# Substitutions in a minibinder against a Desulfosporosinus DUF1657 protein

Target, a DUF1657 domain-containing protein from Desulfosporosinus sp. I2 (possibly one domain of it): MTVQQDMQKAVAAAQSALGTYATFSESTQDQSAKQMFKEMTGDMHKHVAMLNSRLGYLTENNDLNQKTQA

Starting minibinder, 80 residues: DRRRRRELRRILRILREILETIAQNRRRVRKLKKAAESGKSGMSPDDAVFAVKFLSFLSIELTIIITNLIELVAEAEEEQ

The predicted pose of the binder on its target:
Amino acid sequence: MTVQQDMQKAVAAAQSALGTYATFSESTQDQSAKQMFKEMTGDMHKHVAMLNSRLGYLTENNDLNQKTQA
Amino acid sequence: DRRRRRELRRILRILREILETIAQNRRRVRKLKKAAESGKSGMSPDDAVFAVKFLSFLSIELTIIITNLIELVAEAEEEQ
């Protein structure tokens, strides 16, 4: 299993979390809970963006990911 | 070699930050559940119970995936 494949799994899992946090943020009327879910969404979004950037770099630079999925 | 090691270390740092974020999010959600159960939150107790159950499952799944990836990347770094 390559680093690229495992990073893709991590991105997909984080995006699922991102959607879930956003859903709970929309469904609550409690401002404290809404702010909490909003912060959780923002934090996960940053991590997804960082992982996607590294995944794009690995894909474009095969010499860094020597076992890209054939 | 040096460039590959630096890249792998960058990925490790990001992954460890994600684990810390997951842990923080788990704590926040459990606090919300307790506040909702005691009537100290405007969130419905049923919604809070559902949120805690679903997010706990998600956190466990994310932790397993991220932890496995950390070990794979660390092994790749050491093989240099």

The site was a largely helical face of the target. Binder helix 1 ran along target Y57, R54, L51, H47, M40 and F37, the binder's connecting loop met target D30, and helix 2 returned past target F24, Y21, A17, A10 and V3. All structures and effects on binding here are computed estimates, and none was measured. Each mutant was compared with its parent, the best design up to that point.

Mutant 1 combined L15H and S41L. In helix 1, L15 had grazed target L51, while S41 in the loop had hydrogen-bonded to target D30. The pair was predicted to impair binding severely and was dropped. No reliable pose emerged, so the new contacts were unknown. Leucine cannot replace the serine hydroxyl, and histidine may have fitted poorly in a nonpolar position.

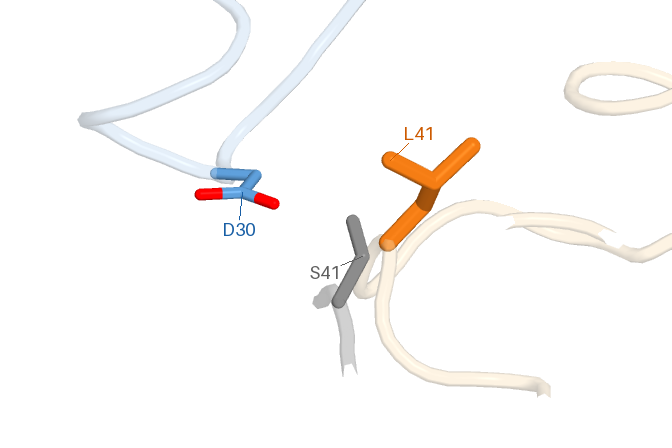
S41L near target D30, overlaid on the parent's pose, with the old side chain gray, the new one orange and target residues blue. Here and below, any dashes link polar atoms that lie close in one sampled model; a bond that most other predictions lack is treated as absent in the text.

Mutant 2 carried I14W and L55M. I14 had packed against target M50, L51 and R54, and L55 of helix 2 against target Y21 and F24. The prediction was a less stable complex, so the parent stayed. W14 lost target L51, M55 lost target F24, and the salt bridge from binder E7 to target R54 disappeared. The bulky indole may have disturbed the seating of helix 1.

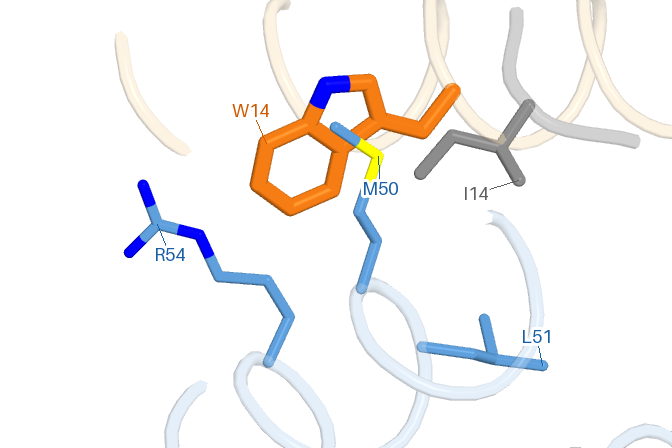
I14W beside target M50, L51 and R54.

Mutant 3 made L62E and L72W in helix 2. L62 had rested on target A13, and L72 had only brushed target M1, V3 and D6. These substitutions were predicted to impair binding and were not kept. W72 reached target V3, L58, D63, Q66 and T68, but binder N25 lost its hydrogen bond to target Y21. E62 still lay on target A13, where the cost of burying a carboxylate may have outweighed the added packing.

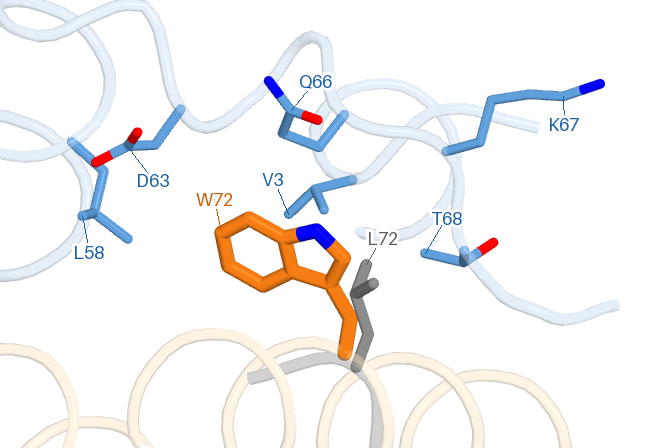
L72W among target V3, L58, D63, Q66 and T68, with the parent overlaid on the mutant's pose.

Mutant 4 introduced I18Y and L58K. I18 had packed on target H47 and L51, and L58 on target A17. A loss of predicted stability left the parent in place. Y18 added contacts with target A14 and M44, K58 hydrogen-bonded to target S16, and the bond from binder N25 to target Y21 was lost. A large ring and a charge were probably awkward in this closely packed, mostly nonpolar stretch.

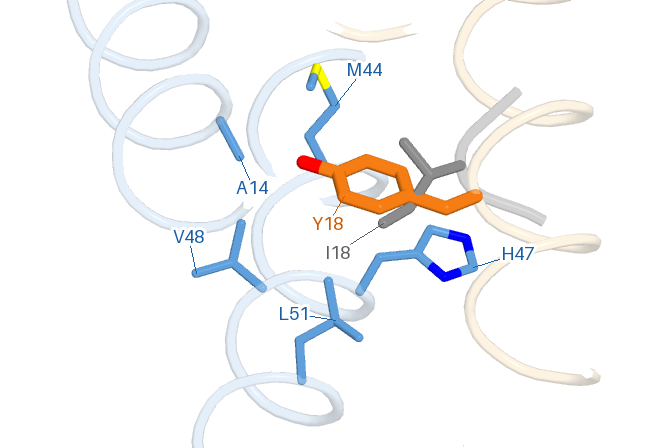
I18Y with target A14, M44, H47 and L51.

Mutant 5 paired F50Y with L55A. Both old residues had packed on target F24, and L55 also on target Y21. Predicted binding was essentially unchanged, and the parent was retained. Y50 made no lasting contact and A55 scarcely reached target Y21. Binder L58 and L62 gained packing on target T20 and A14, respectively, which may have compensated.

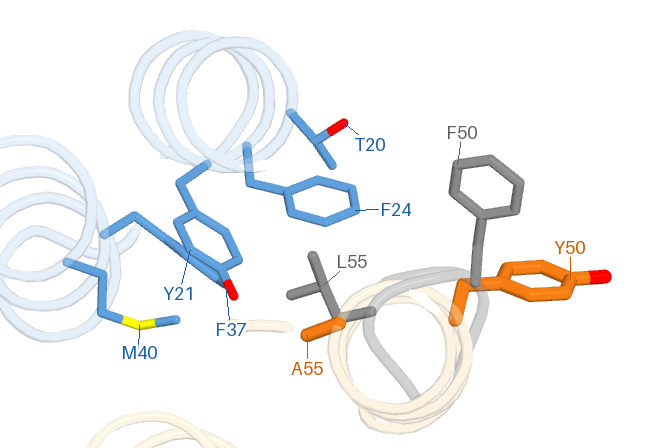
L55A and F50Y near target T20, Y21, F24, F37 and M40.

Mutant 6 contained S41N and L69K. S41 had hydrogen-bonded to target D30, and L69 had packed on target D6 and M7. Together they were predicted to destabilize the complex, and neither was adopted. K69 formed a salt bridge with target D6 and touched V3 in place of M7. Both N41 and the backbone of binder G42 failed to hydrogen-bond to target D30, a loss that an exposed salt bridge perhaps could not offset.

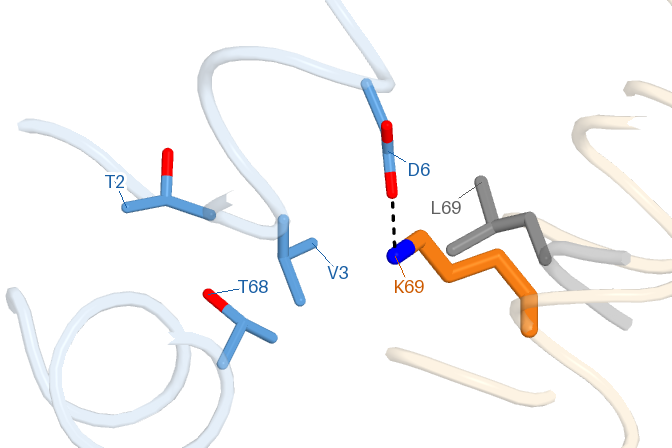
L69K near target T2, V3, D6 and T68, with the parent overlaid on the mutant's pose.

Mutant 7 had R4L and G42N. R4 had lain against target L64, and G42 had bonded to target D30 through its backbone. No clear effect on binding was predicted, so the parent stood. L4 still packed on target L64, and N42 kept the backbone bond while adding some packing on target D30. Neither interaction seemed to need the original residue.

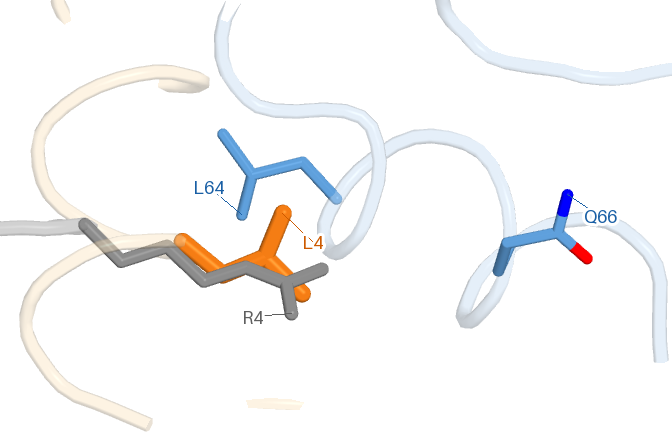
R4L beside target L64 and Q66.

Mutant 8 brought Q24R and N25D into helix 1. Q24 had made no lasting contact, whereas N25 had hydrogen-bonded to target Y21 and packed on target M40. The pair was predicted to improve binding and became the parent. D25 kept both contacts and also packed on target Y21, while R24 stayed off the target. A carboxylate may accept the tyrosine's hydrogen bond more strongly than an amide, although the two substitutions were not separated.

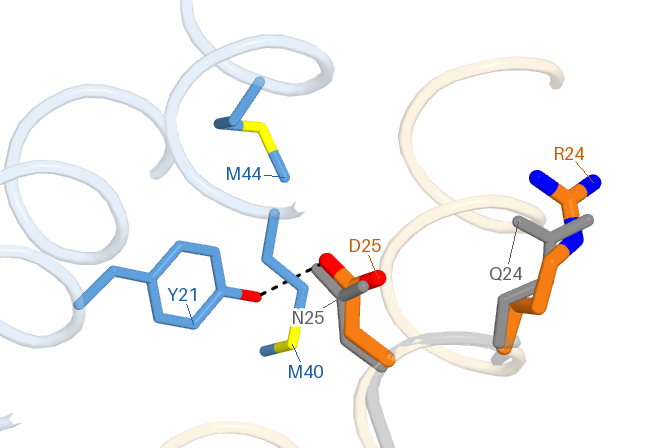
N25D and Q24R with target Y21, M40 and M44.

Mutant 9 joined T21W to M43L. T21 had packed on and hydrogen-bonded to target H47, and M43 in the loop had lain on target F24 and F37. The complex was predicted to be greatly destabilized, and the mutant was discarded. W21 still touched target H47 but hydrogen-bonded to target D43 instead, while L43 exchanged target F24 for A33. Losing a compact histidine partner and the reach of methionine could both have contributed.

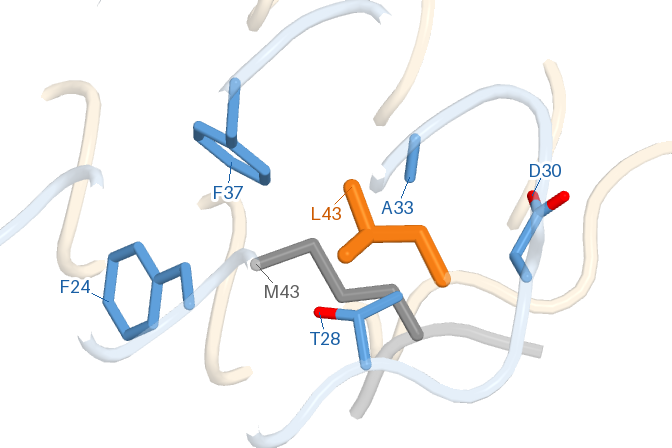
M43L among target F24, T28, D30, A33 and F37.

Mutant 10 combined S41T and N68A. S41 had hydrogen-bonded to target D30, which N68 was far from, having only grazed target D6. Binding was predicted to improve, and both substitutions were carried forward. T41 kept the hydrogen bond, A68 remained marginal, and binder R4 and E7 gained contacts with target Q66 and L64, respectively. Unlike leucine or asparagine, threonine preserved the hydroxyl, and alanine may have steadied helix 2.

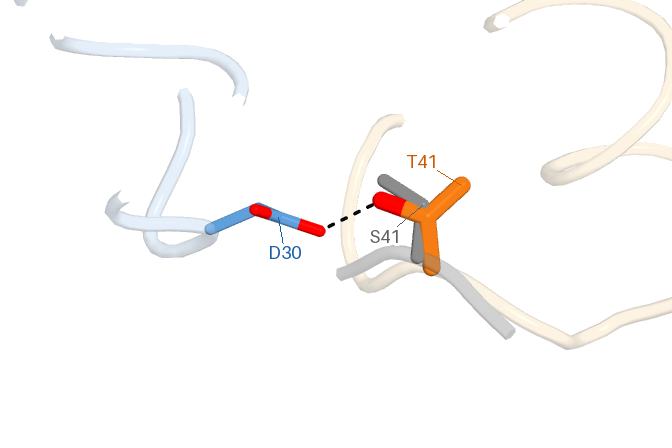
S41T beside target D30.

Mutant 11 made I14V and I18V. I14 had packed on target M50, L51 and R54, and I18 in this parent on target M44, H47 and L51. The substitutions were predicted to stabilize the complex, giving a new parent. The valines kept all these partners except target M44, and binder L15 shifted from target L51 to M7. Shorter branched side chains perhaps let helix 1 settle more comfortably, in keeping with the results for aromatics at both positions.

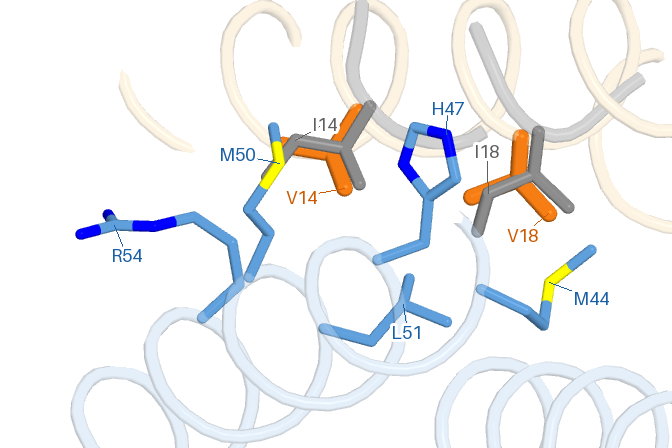
I14V and I18V against target M44, H47, M50, L51 and R54.

Mutant 12 carried M43L and E71D. M43 had packed on target F24 and F37, and E71 had lacked a regular partner. The prediction of impaired binding kept the parent in place. L43 retained both phenylalanines and D71 just reached target Q69, but binder T41 and G42 lost their hydrogen bonds to target D30. Branched leucine may have displaced the loop where flexible methionine had fitted.

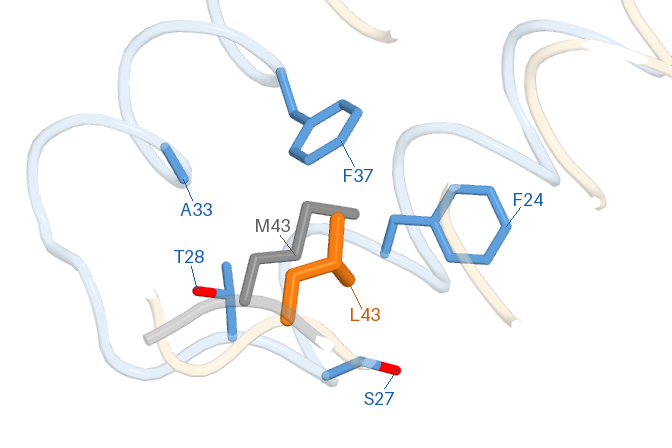
M43L with target F24, S27, T28, A33 and F37.

Mutant 13 introduced V29M and A76L. V29 had lightly touched target M36, F37 and M40, and A76 had made no consistent contact. A large drop in stability was predicted, and the parent stayed. M29 packed on target F37 and M40, and L76 brushed target V3. However, binder D25 came close to the like-charged target D43, and binder R3 lost its bonds to target N61 and D63. The added bulk may have shifted helix 1.

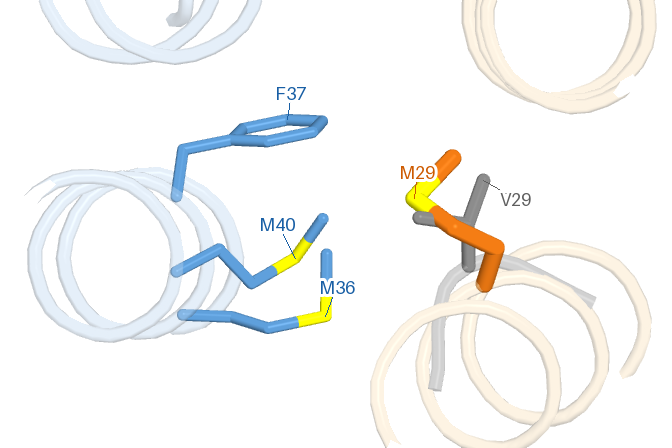
V29M beside target M36, F37 and M40.

Mutant 14 paired F57Q with E71D, at two helix 2 positions without lasting target contacts. It was predicted to bind about as well as the parent, which was retained. Neither new residue engaged the target. This suggested that E71D was tolerated and that M43L accounted for the decline in mutant 12.

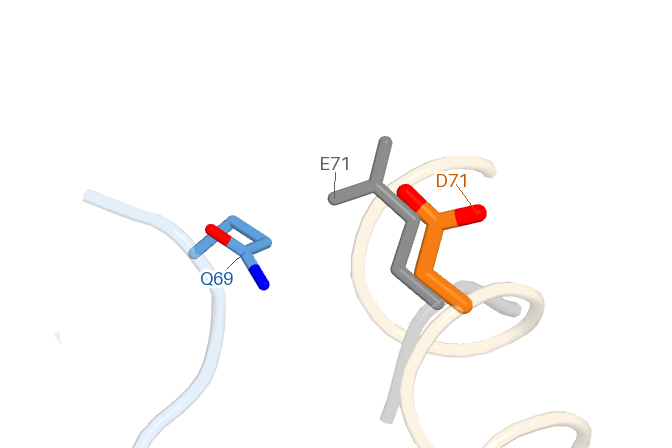
E71D near target Q69.

Mutant 15 contained F50E and E71D. F50 had packed on target F24, while E71 had had no regular partner. Binding was predicted to be strongly impaired, so the pair was rejected. E50 hardly reached target F24, D71 stayed off the target, and binder R3 lost its salt bridge to target D63. Mutant 14 pointed to F50E as the cause. Since the earlier Y50 mutant had lost the same packing without a net cost, the likelier problem was a charge replacing a ring beside an aromatic patch.

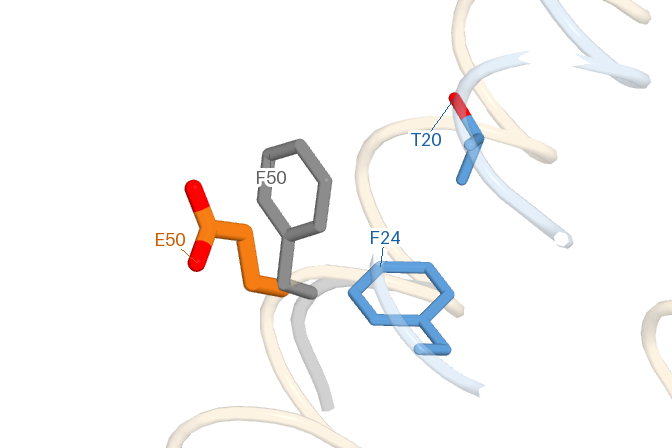
F50E near target T20 and F24.

Mutant 16 had D47E and I70R. D47 had touched target F24, and I70 had made no lasting contact. The predicted stability of the complex hardly moved, and the parent remained. E47 still touched target F24 and R70 found no partner, so both positions appeared to accommodate these changes.

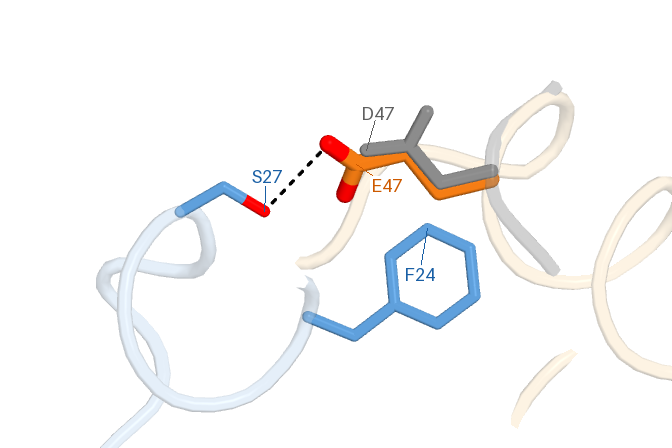
D47E beside target F24 and S27.

Mutant 17 combined D47E and L72Q. D47 had rested against target F24, and L72 in this parent against target Q66. The two were predicted to destabilize the complex and were not kept. E47 held its contact, but Q72 only grazed target V3, and binder R3 and R4 lost their contacts with target D63 and Q66, respectively. D47E had been tolerated in mutant 16, so leucine at 72 probably helped to hold the target's C-terminal loop.

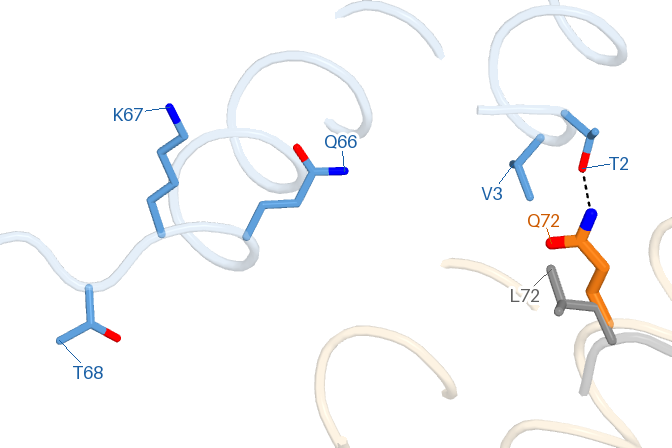
L72Q among target T2, V3, Q66, K67 and T68.

Mutant 18 made V18I and R24E. V18 had packed on target H47 and L51, and R24 had lain off the target. Much poorer binding was predicted, and the parent was kept. I18 touched target M44 and H47 but not L51, and binder R3, R4 and E7 lost contacts with target D63 or L64. The extra methyl may have unseated helix 1. E24 had no target partner, so any effect of the charge reversal was not explained by its contacts.

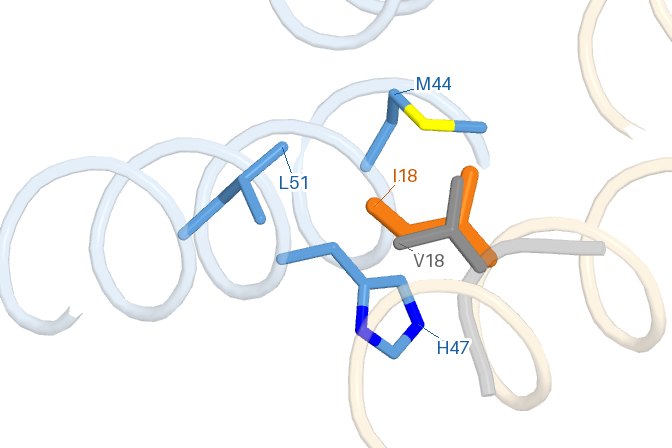
V18I with target M44, H47 and L51.

The best design overall was mutant 11, which carried I14V, I18V, Q24R, N25D, S41T and N68A. It was predicted to bind far better than the starting minibinder, and its interface was modelled with confidence.

Final sequence: DRRRRRELRRILRVLREVLETIARDRRRVRKLKKAAESGKTGMSPDDAVFAVKFLSFLSIELTIIITALIELVAEAEEEQ

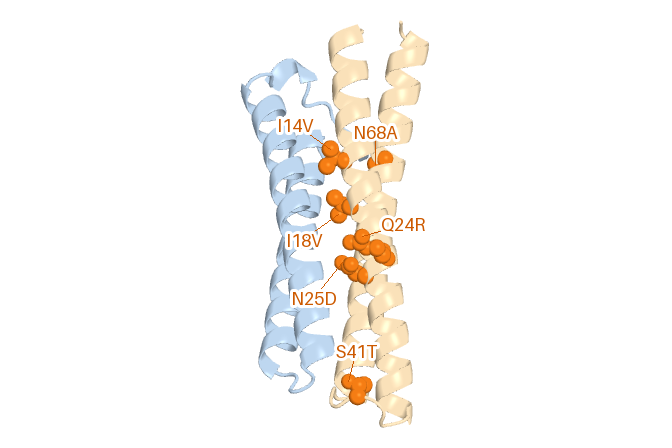
The final complex, with the target pale blue, the binder pale orange and side chains that differ from the start shown as orange spheres.

Along helix 1, the predictions favored small branched side chains at binder 14 and 18 against target H47, M50, L51 and R54. Compact polar residues accompanied them: binder T21 bonded to target H47 and binder D25 to target Y21. Binder R3, E7 and R28 made salt bridges to target D63, R54 and E39, respectively. In the loop, target D30 was best served by a hydroxyl at binder 41 and the backbone of 42, with methionine at 43 lying on target F24 and F37.

On helix 2, the predictions favored a ring at binder 50, uncharged nonpolar residues at 58 and 62 over the target's alanine-rich stretch, and leucine at 72. They weighed against added bulk at binder 14, 18, 21 and 29, charges at 50, 58 and 62, and anything that broke the loop's bonds to target D30. Substitutions were always made in pairs, so most of these single-position preferences remained inferences.